Side-chain substitutions in a minibinder against a cupin

The binder covers a surface made of strands and neighbouring loops on a cupin from Pseudomonadota. Tyrosines and aliphatic side chains share this patch with several arginines, so it offers both nonpolar surface and positive charge.

Target sequence: MARKGKDKKPERKVKPTAAIRPAATVIWDEPPAHYGGAFSKLLVRPESCGSKSIDYRISVYQPRAYVAPHKHRIQEQVYHVLEGEGLMELEGKRTVVRKDDVIFIPPGTEHALYNTGMTDIKFVVVTSPADE

Starting sequence of the 76-residue binder: RRLTNDELKERLRGFPRGLAFFERWLRDVERRAAAAAADPDVSPEEVAAMRRRDETYRDAFQDAMEIIIEEDRRRR

Predicted starting complex, target first:
Amino acid sequence: MARKGKDKKPERKVKPTAAIRPAATVIWDEPPAHYGGAFSKLLVRPESCGSKSIDYRISVYQPRAYVAPHKHRIQEQVYHVLEGEGLMELEGKRTVVRKDDVIFIPPGTEHALYNTGMTDIKFVVVTSPADE
Amino acid sequence: RRLTNDELKERLRGFPRGLAFFERWLRDVERRAAAAAADPDVSPEEVAAMRRRDETYRDAFQDAMEIIIEEDRRRR
């Protein structure tokens, strides 16, 4: 069962420590402002491996799930689609994205992702800096 | 411009899996709306928010299908 964002305990940054993390051991988290069954595994963060600059997560959106348009003031992001398809919105322009599409999202770029497909869309999200 | 439900079903005639998904999604939206209306712990504001989220997804779904239909036409 995924944890909802409002039920999460505050987490503290930890000392950077080299690690190998089996993703299967990391629980699914349900971020705020994501709708319809959008979940992430928070794999590398200042709070888990002590990363300084990188947040690396895997996200899965069920069919009809989405994140509403939003932007980040200083963070840049990369999405890499691993499975499925969806509608990516970048500054209002909508494009269908599919397996192995890579999406670069600079700071200040309004973006949204909708699972308009019939199966889960699974994708990596890399964010830097890790905190905003 | 936004198509009606019947217009979008017609647009999807050549895409039977997409059509089946859309018809199932419409039934699920109706079922969820009815359940929320019957639940005393769900406020009218929450029902309205659910409707807005469903409309947001519906607009995205139509746009995605139009893109896919146009891509398919160009590949022929």
């Amino acid at each position: 069962m995924a944890r909802k964002g409002k039920d999460k305990k505050p987490e503290r940054k930890v000392k950077p420590t080299a690690a190998i993390r089996p993703a299967a051991t990391v629980i699914w988290d349900e971020p705020p402002a994501h709708y319809g069954g959008a979940f992430s595994k928070l794999l590398v963060r200042p709070e888990s491996c002590g990363s300084k600059s990188i947040d690396y997560r895997i996200s899965v959106y069920q069919p009809r799930a989405y994140v509403a348009p939003h932007k980040h003031r200083i963070q840049e992001q990369v999405y890499h689609v691993l499975e499925g398809e969806g509608l990516m919105e970048l500054e209002g322009k909508r494009t269908v994205v599919r397996k192995d599409d890579v999406i670069f999202i600079p700071p200040g770029t309004e973006h949204a992702l909708y699972n308009t497909g019939m199966t889960d869309i699974k994708f990596v999200v890399v964010t830097s800096p890790a905190d905003e | 411009r936004r198509l009606t439900n019947d217009e979008l079903k017609e647009r999807l005639r050549g895409f039977p899996r997409g059509l089946a998904f859309f018809e199932r999604w419409l039934r699920d939206v109706e079922r969820r709306a009815a359940a929320a209306a019957a639940d005393p712990d769900v406020s009218p504001e929450e029902v309205a928010a659910m409707r807005r989220r469903d409309e947001t997804y519906r607009d995205a779904f139509q746009d995605a299908m139009e893109i896919i239909i146009e891509e398919d036409r160009r590949r022929r």

No binding measurements lie behind this account, and every structure and outcome is a prediction.

In the starting model, the binder's third helix crosses the strands. Its R53, T56 and Y57 gather around target Y66, while A60 meets target Y114 and A64 rests on target L87 and T116. Binder I67 touches target V96, and D63 and E71 form salt bridges with target R94 and R98, respectively. From the second helix, F21 reaches target P63 and M118, and W25 lies against target R64. Every substitution below is in the binder, and each round is compared with the parent sequence, the best design up to that point.

Round 1 makes Y57F, and the ranking hardly moves. The tyrosine lies against target R64, Y66, N115 and T116 and hydrogen bonds to the N115 backbone. Phenylalanine retains only the contacts with R64 and T116, which suggests that the hydroxyl and its bond are dispensable. The parent keeps its tyrosine.

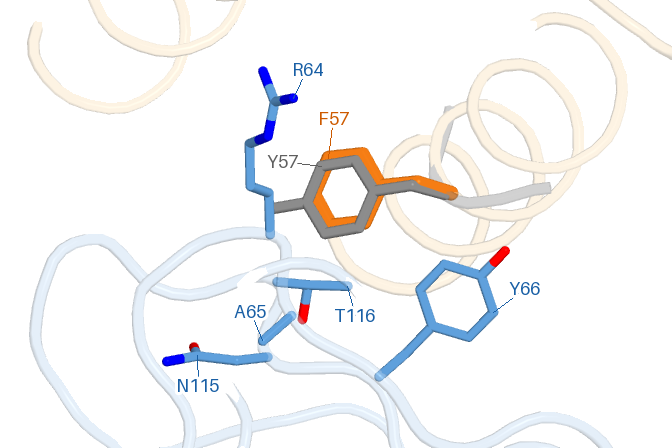
Y57F beside target R64, Y66, N115 and T116, with the old side chain in gray, the new one in orange and target residues in blue. Each close-up shows one of several predicted models, with close polar atoms joined by dashes; the discussion ignores those that don't recur across predictions.

In round 2, Y57N ranks far lower. The model can no longer place the binder reliably, so there are no new contacts to interpret. Asparagine can hydrogen bond but is short and polar, and the contrast with phenylalanine suggests that this site needs the ring's broad nonpolar face.

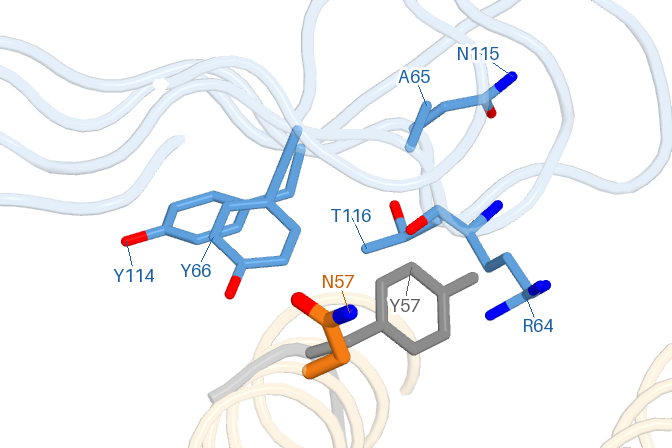
Y57N laid onto the parent's pose, near target R64, Y66, N115 and T116.

Round 3 combines G18I/A60I and is expected to hurt greatly. Binder I18 settles against target M118, which the glycine only grazed, and I60 adds target L87 and R94 to the alanine's contact with Y114. However, binder R53 and T56 both lose hold of target Y66. Added bulk may shift the helix, though neither substitution can be blamed individually.

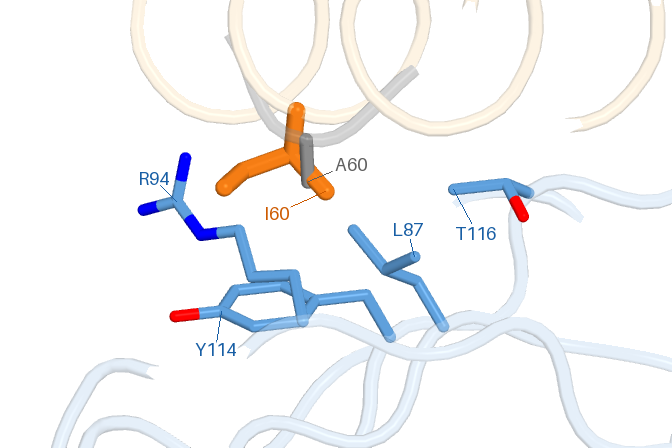
A60I among target L87, R94, Y114 and T116.

A60E, in round 4, also ranks much lower. The alanine's contact with target Y114 gives way to a model with no dependable binding position. Although target R94 is close enough to look like a partner for glutamate, the site probably lacks room for a long, charged side chain.

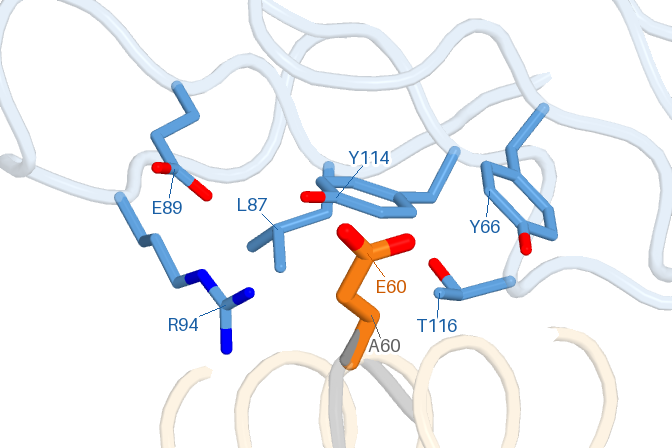
A60E superimposed on the parent's pose, with target L87, E89, R94 and Y114.

Round 5 tries E71Q, with no appreciable change in rank. The salt bridge to target R98 becomes a hydrogen bond from the similarly sized, neutral amide. A polar partner seems to be enough here, and the parent stays as it is.

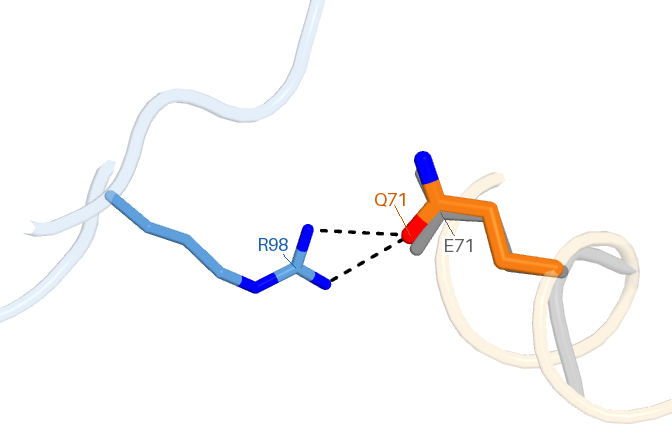
E71Q next to target R98.

R32E/A60N is expected to hurt badly in round 6. Binder R32 had no persistent contact, whereas E32 forms a salt bridge with target R64, as binder D54 now does too. N60 touches target L87 and Y114 and hydrogen bonds to R94, which binder I67 also reaches. Yet target Y66 loses its backbone hydrogen bond with binder R53 and its packing with T56 and Y57. The resemblance to round 3 casts suspicion on position 60, without isolating it.

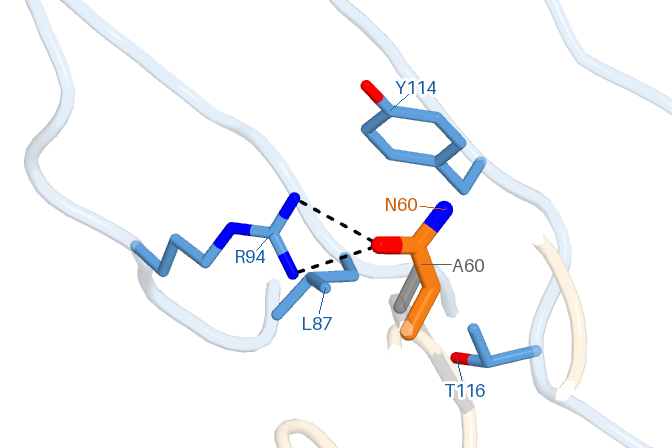
A60N among target L87, R94, Y114 and T116.

Round 7 pairs A60K/E71Q and lands far below the parent. Lysine reaches beyond target Y114 to L87 and forms a salt bridge with E89, while Q71 again hydrogen bonds to target R98. Binder R75 comes close to the like-charged R98, and both the R53 hydrogen bond and the Y57 packing with target Y66 disappear. Since E71Q alone made little difference, the lysine is the likelier cause. New contacts at position 60 keep coinciding with losses at target Y66.

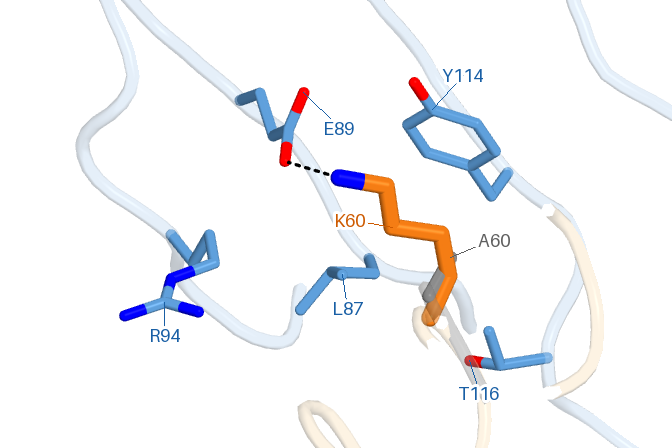
A60K with target L87, E89, R94 and Y114.

With R53M in round 8, the design ranks level with the parent. Methionine gives up the arginine's packing against target Y66 but keeps the backbone hydrogen bond to that residue and the contact with target Y35. A long side chain apparently serves here without a positive charge. The substitution is not carried forward.

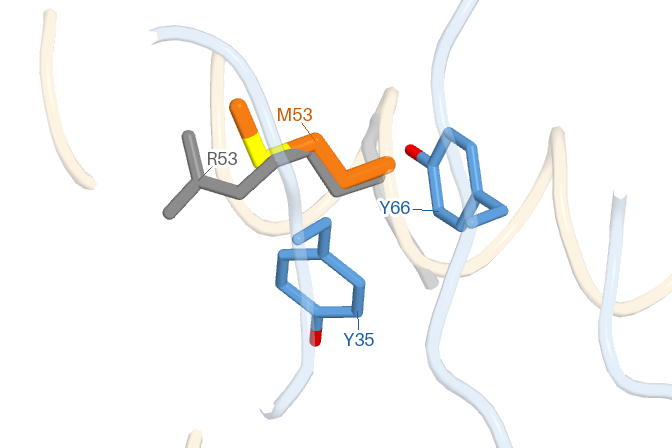
R53M beside target Y35 and Y66.

Round 9 introduces A64I, which is expected to hurt severely. The alanine fits against target L87 and T116, but the isoleucine variant has no trustworthy placement. A hydrophobic neighbour does not guarantee spare room, and the branched side chain probably holds the helix away from the strands.

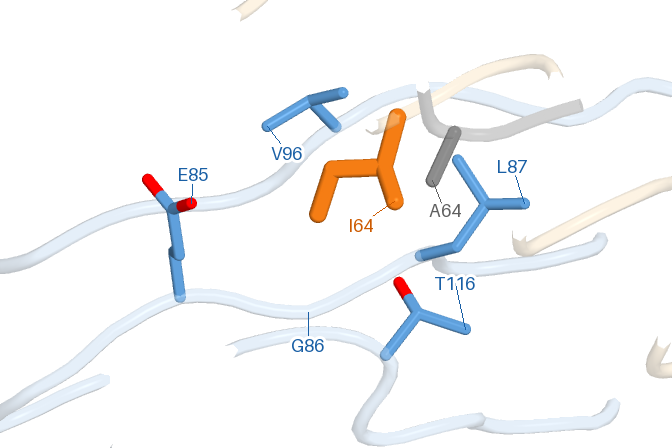
A64I facing target E85, L87, V96 and T116.

I67L leaves the ranking about the same in round 10. Leucine takes over the isoleucine's contact with target V96, although binder R53 stops packing against target Y66. The site seems to accept either branching pattern in a nonpolar side chain of this size. The parent retains I67.

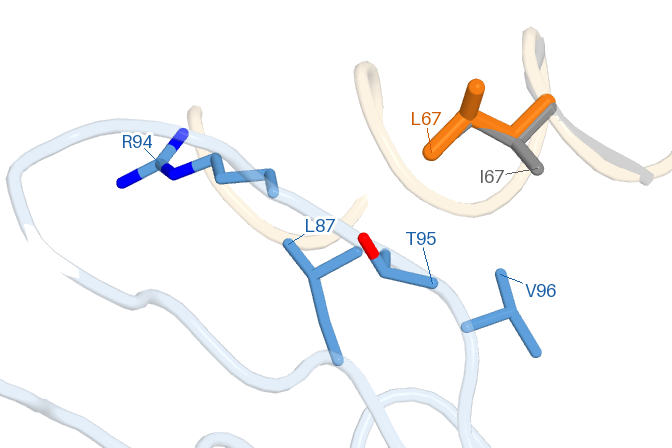
I67L near target L87, R94 and V96.

In round 11, R32Q/A64E ranks far lower, and the model finds no convincing way to dock it. The pair is not separated, but binder R32 had no lasting contact, whereas A64 sat directly on target L87 and T116. Together with round 9, this suggests that binder position 64 has little space for anything larger, charged or not.

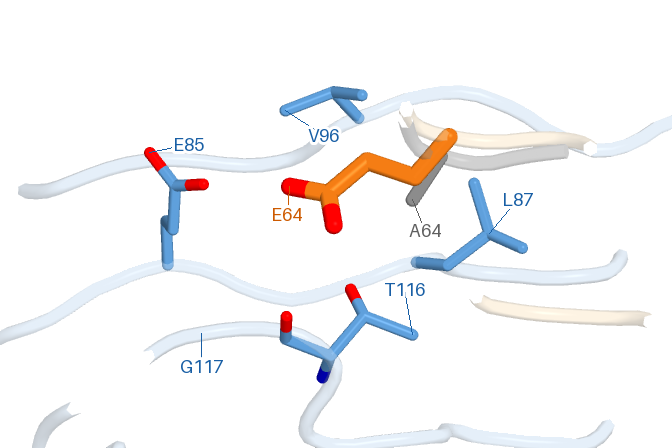
A64E with target E85, L87, V96 and T116.

Round 12 makes W25F/V29S, and the design ranks higher. Phenylalanine lies against target R64 just as tryptophan did, and neither valine nor serine at binder position 29 touches the target consistently. These contacts do not explain the gain, and neither substitution can take the credit alone. Both enter the parent sequence.

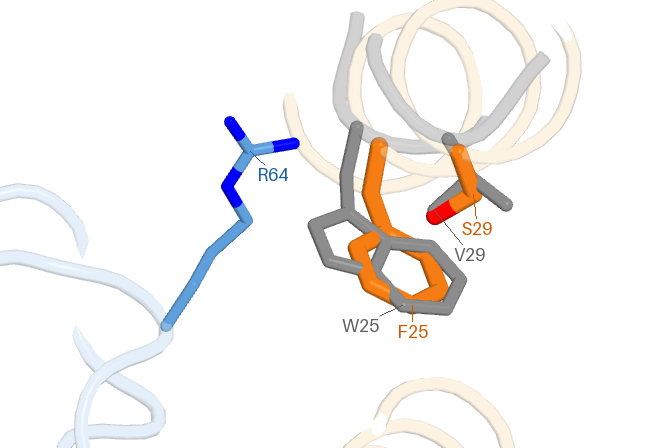
W25F/V29S near target R64.

F25T, in round 13, ranks alongside this new parent. Threonine preserves the packing against target R64 and adds a hydrogen bond to it. An aromatic ring therefore seems optional at this position, but the extra bond brings no clear benefit, and F25 stays.

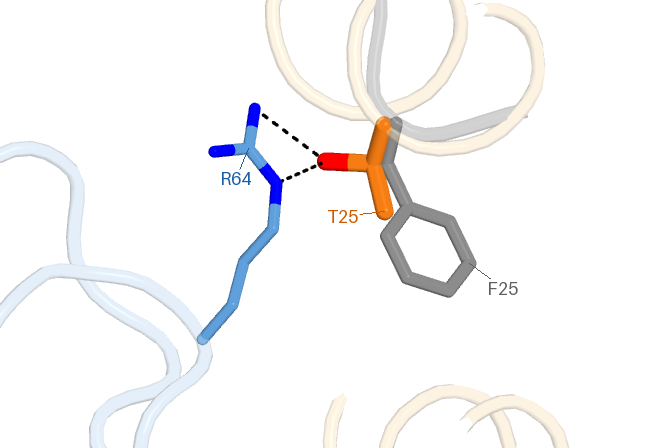
F25T beside target R64.

Round 14 tests F21Y and is expected to make little difference. The parent's phenylalanine touches target P63, R64 and M118, and tyrosine keeps P63 and M118. Either ring appears able to cover these nonpolar loop residues, so the parent is unchanged.

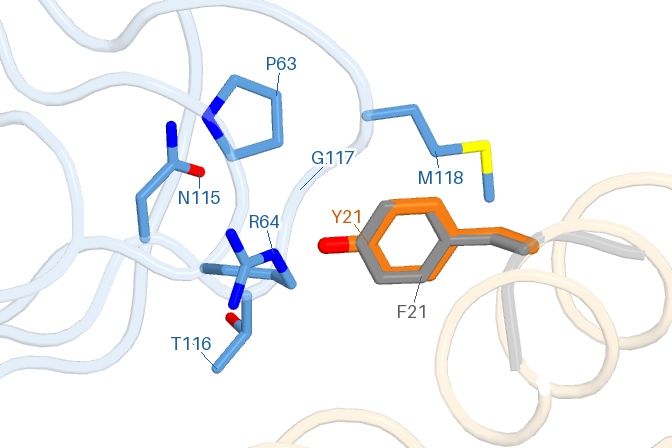
F21Y with target P63, R64 and M118.

I67S drops the design far down the ranking in round 15. Serine only brushes target V96, which isoleucine covered, and a salt bridge between binder D28 and target R64 is also lost. Since leucine was tolerated, the likely requirement is enough nonpolar bulk to reach the valine.

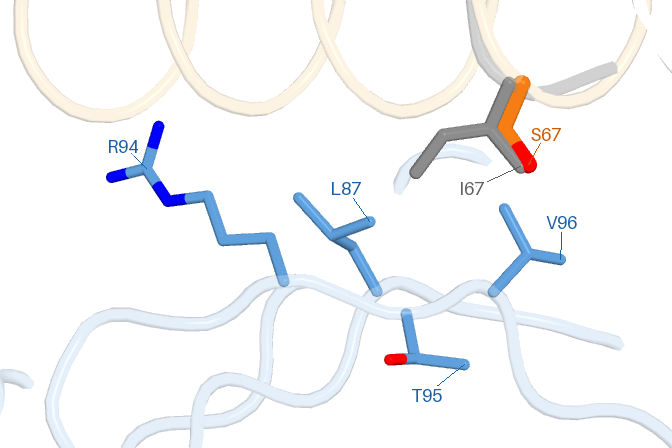
I67S near target L87, R94 and V96.

Round 16 makes R32E alone, and it is expected to help. In the current parent, binder R32 sits near target R64, putting positive charges together. Glutamate replaces that arrangement with a salt bridge. Binder D54 also pairs with R64, while D28 loses its bridge and F21 its contact with that arginine. Trading repulsion for attraction plausibly explains the gain, and R32E joins the parent sequence. This strengthens the case against A60N in round 6, although the background there was different.

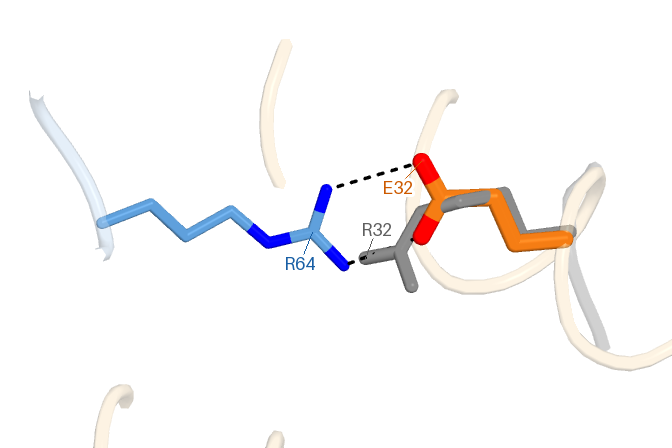
R32E next to target R64.

In round 17, Y57L ranks lower. Leucine keeps the contact with target R64 but lets go of Y66, N115 and T116, including the hydrogen bond. Binder T56 gains a contact with target Y114, while F21 leaves target P63 and R53 loses its backbone bond to target Y66. Leucine's penalty is milder than asparagine's was, so nonpolar bulk may partly stand in for a flat ring. Y57 is retained.

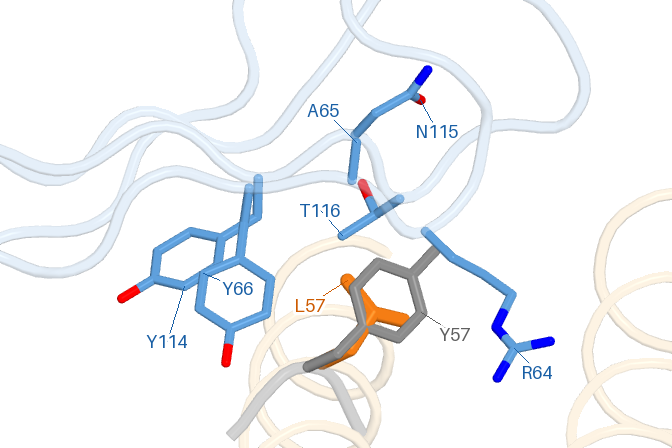
Y57L with target R64, Y66, N115 and T116.

Round 18 repeats A60E on the current parent and is again expected to hurt greatly. As in round 4, replacing the alanine beside target Y114 leaves the binder's placement uncertain. The improvements in the second helix do not rescue it, which fits a local shortage of space.

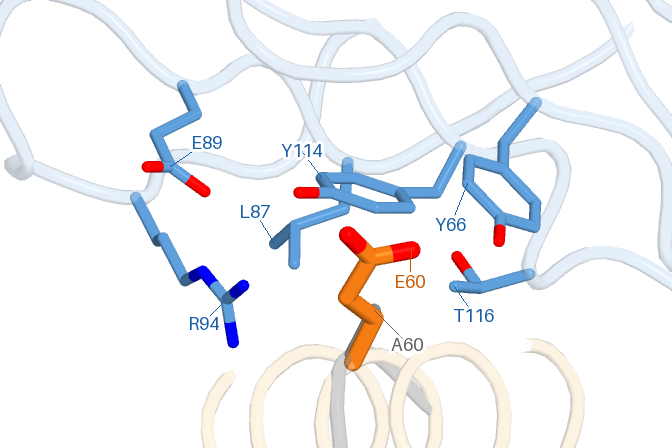
A60E laid onto the parent's pose, among target L87, E89, R94 and Y114.

The best design is the one from round 16, carrying W25F/V29S/R32E. It ranks higher than the starting design, and its interface is predicted with confidence.

Final binder sequence: RRLTNDELKERLRGFPRGLAFFERFLRDSEREAAAAAADPDVSPEEVAAMRRRDETYRDAFQDAMEIIIEEDRRRR

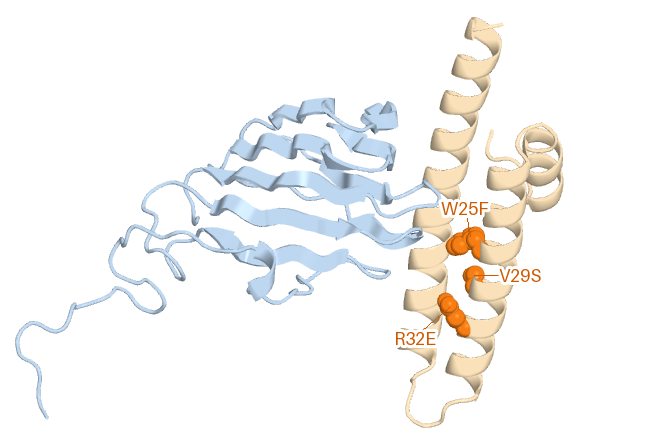
The whole final complex, with the target in pale blue, the binder in pale orange and the side chains that differ from the start as orange spheres.

For this target, the predictions favor a helix lying close against the strands. Keep alanine at binder positions 60 and 64, facing target Y114, L87 and T116. Every design with a larger residue at either position ranks far lower, even when it gains contacts. Position 57 is best served by an aromatic ring, tyrosine or phenylalanine, against target R64 and T116. Position 67 needs a nonpolar side chain such as isoleucine or leucine on target V96, which binder I68 also touches in the final model. Avoid small polar residues at 57 and 67.

Around target R64, the predictions favor negative charge, supplied by binder E32 and D54, over an arginine at position 32. F25 with S29 is preferred to the starting pair, for reasons that remain unclear. Other binder positions are more forgiving: 21 accepts phenylalanine or tyrosine, 25 phenylalanine or threonine, 53 arginine or methionine, and 71 glutamate or glutamine. The salt bridge from binder D63 to target R94 persists, though its importance is untested. Above all, be wary of a new contact that requires a larger side chain where the helix already sits close to the target.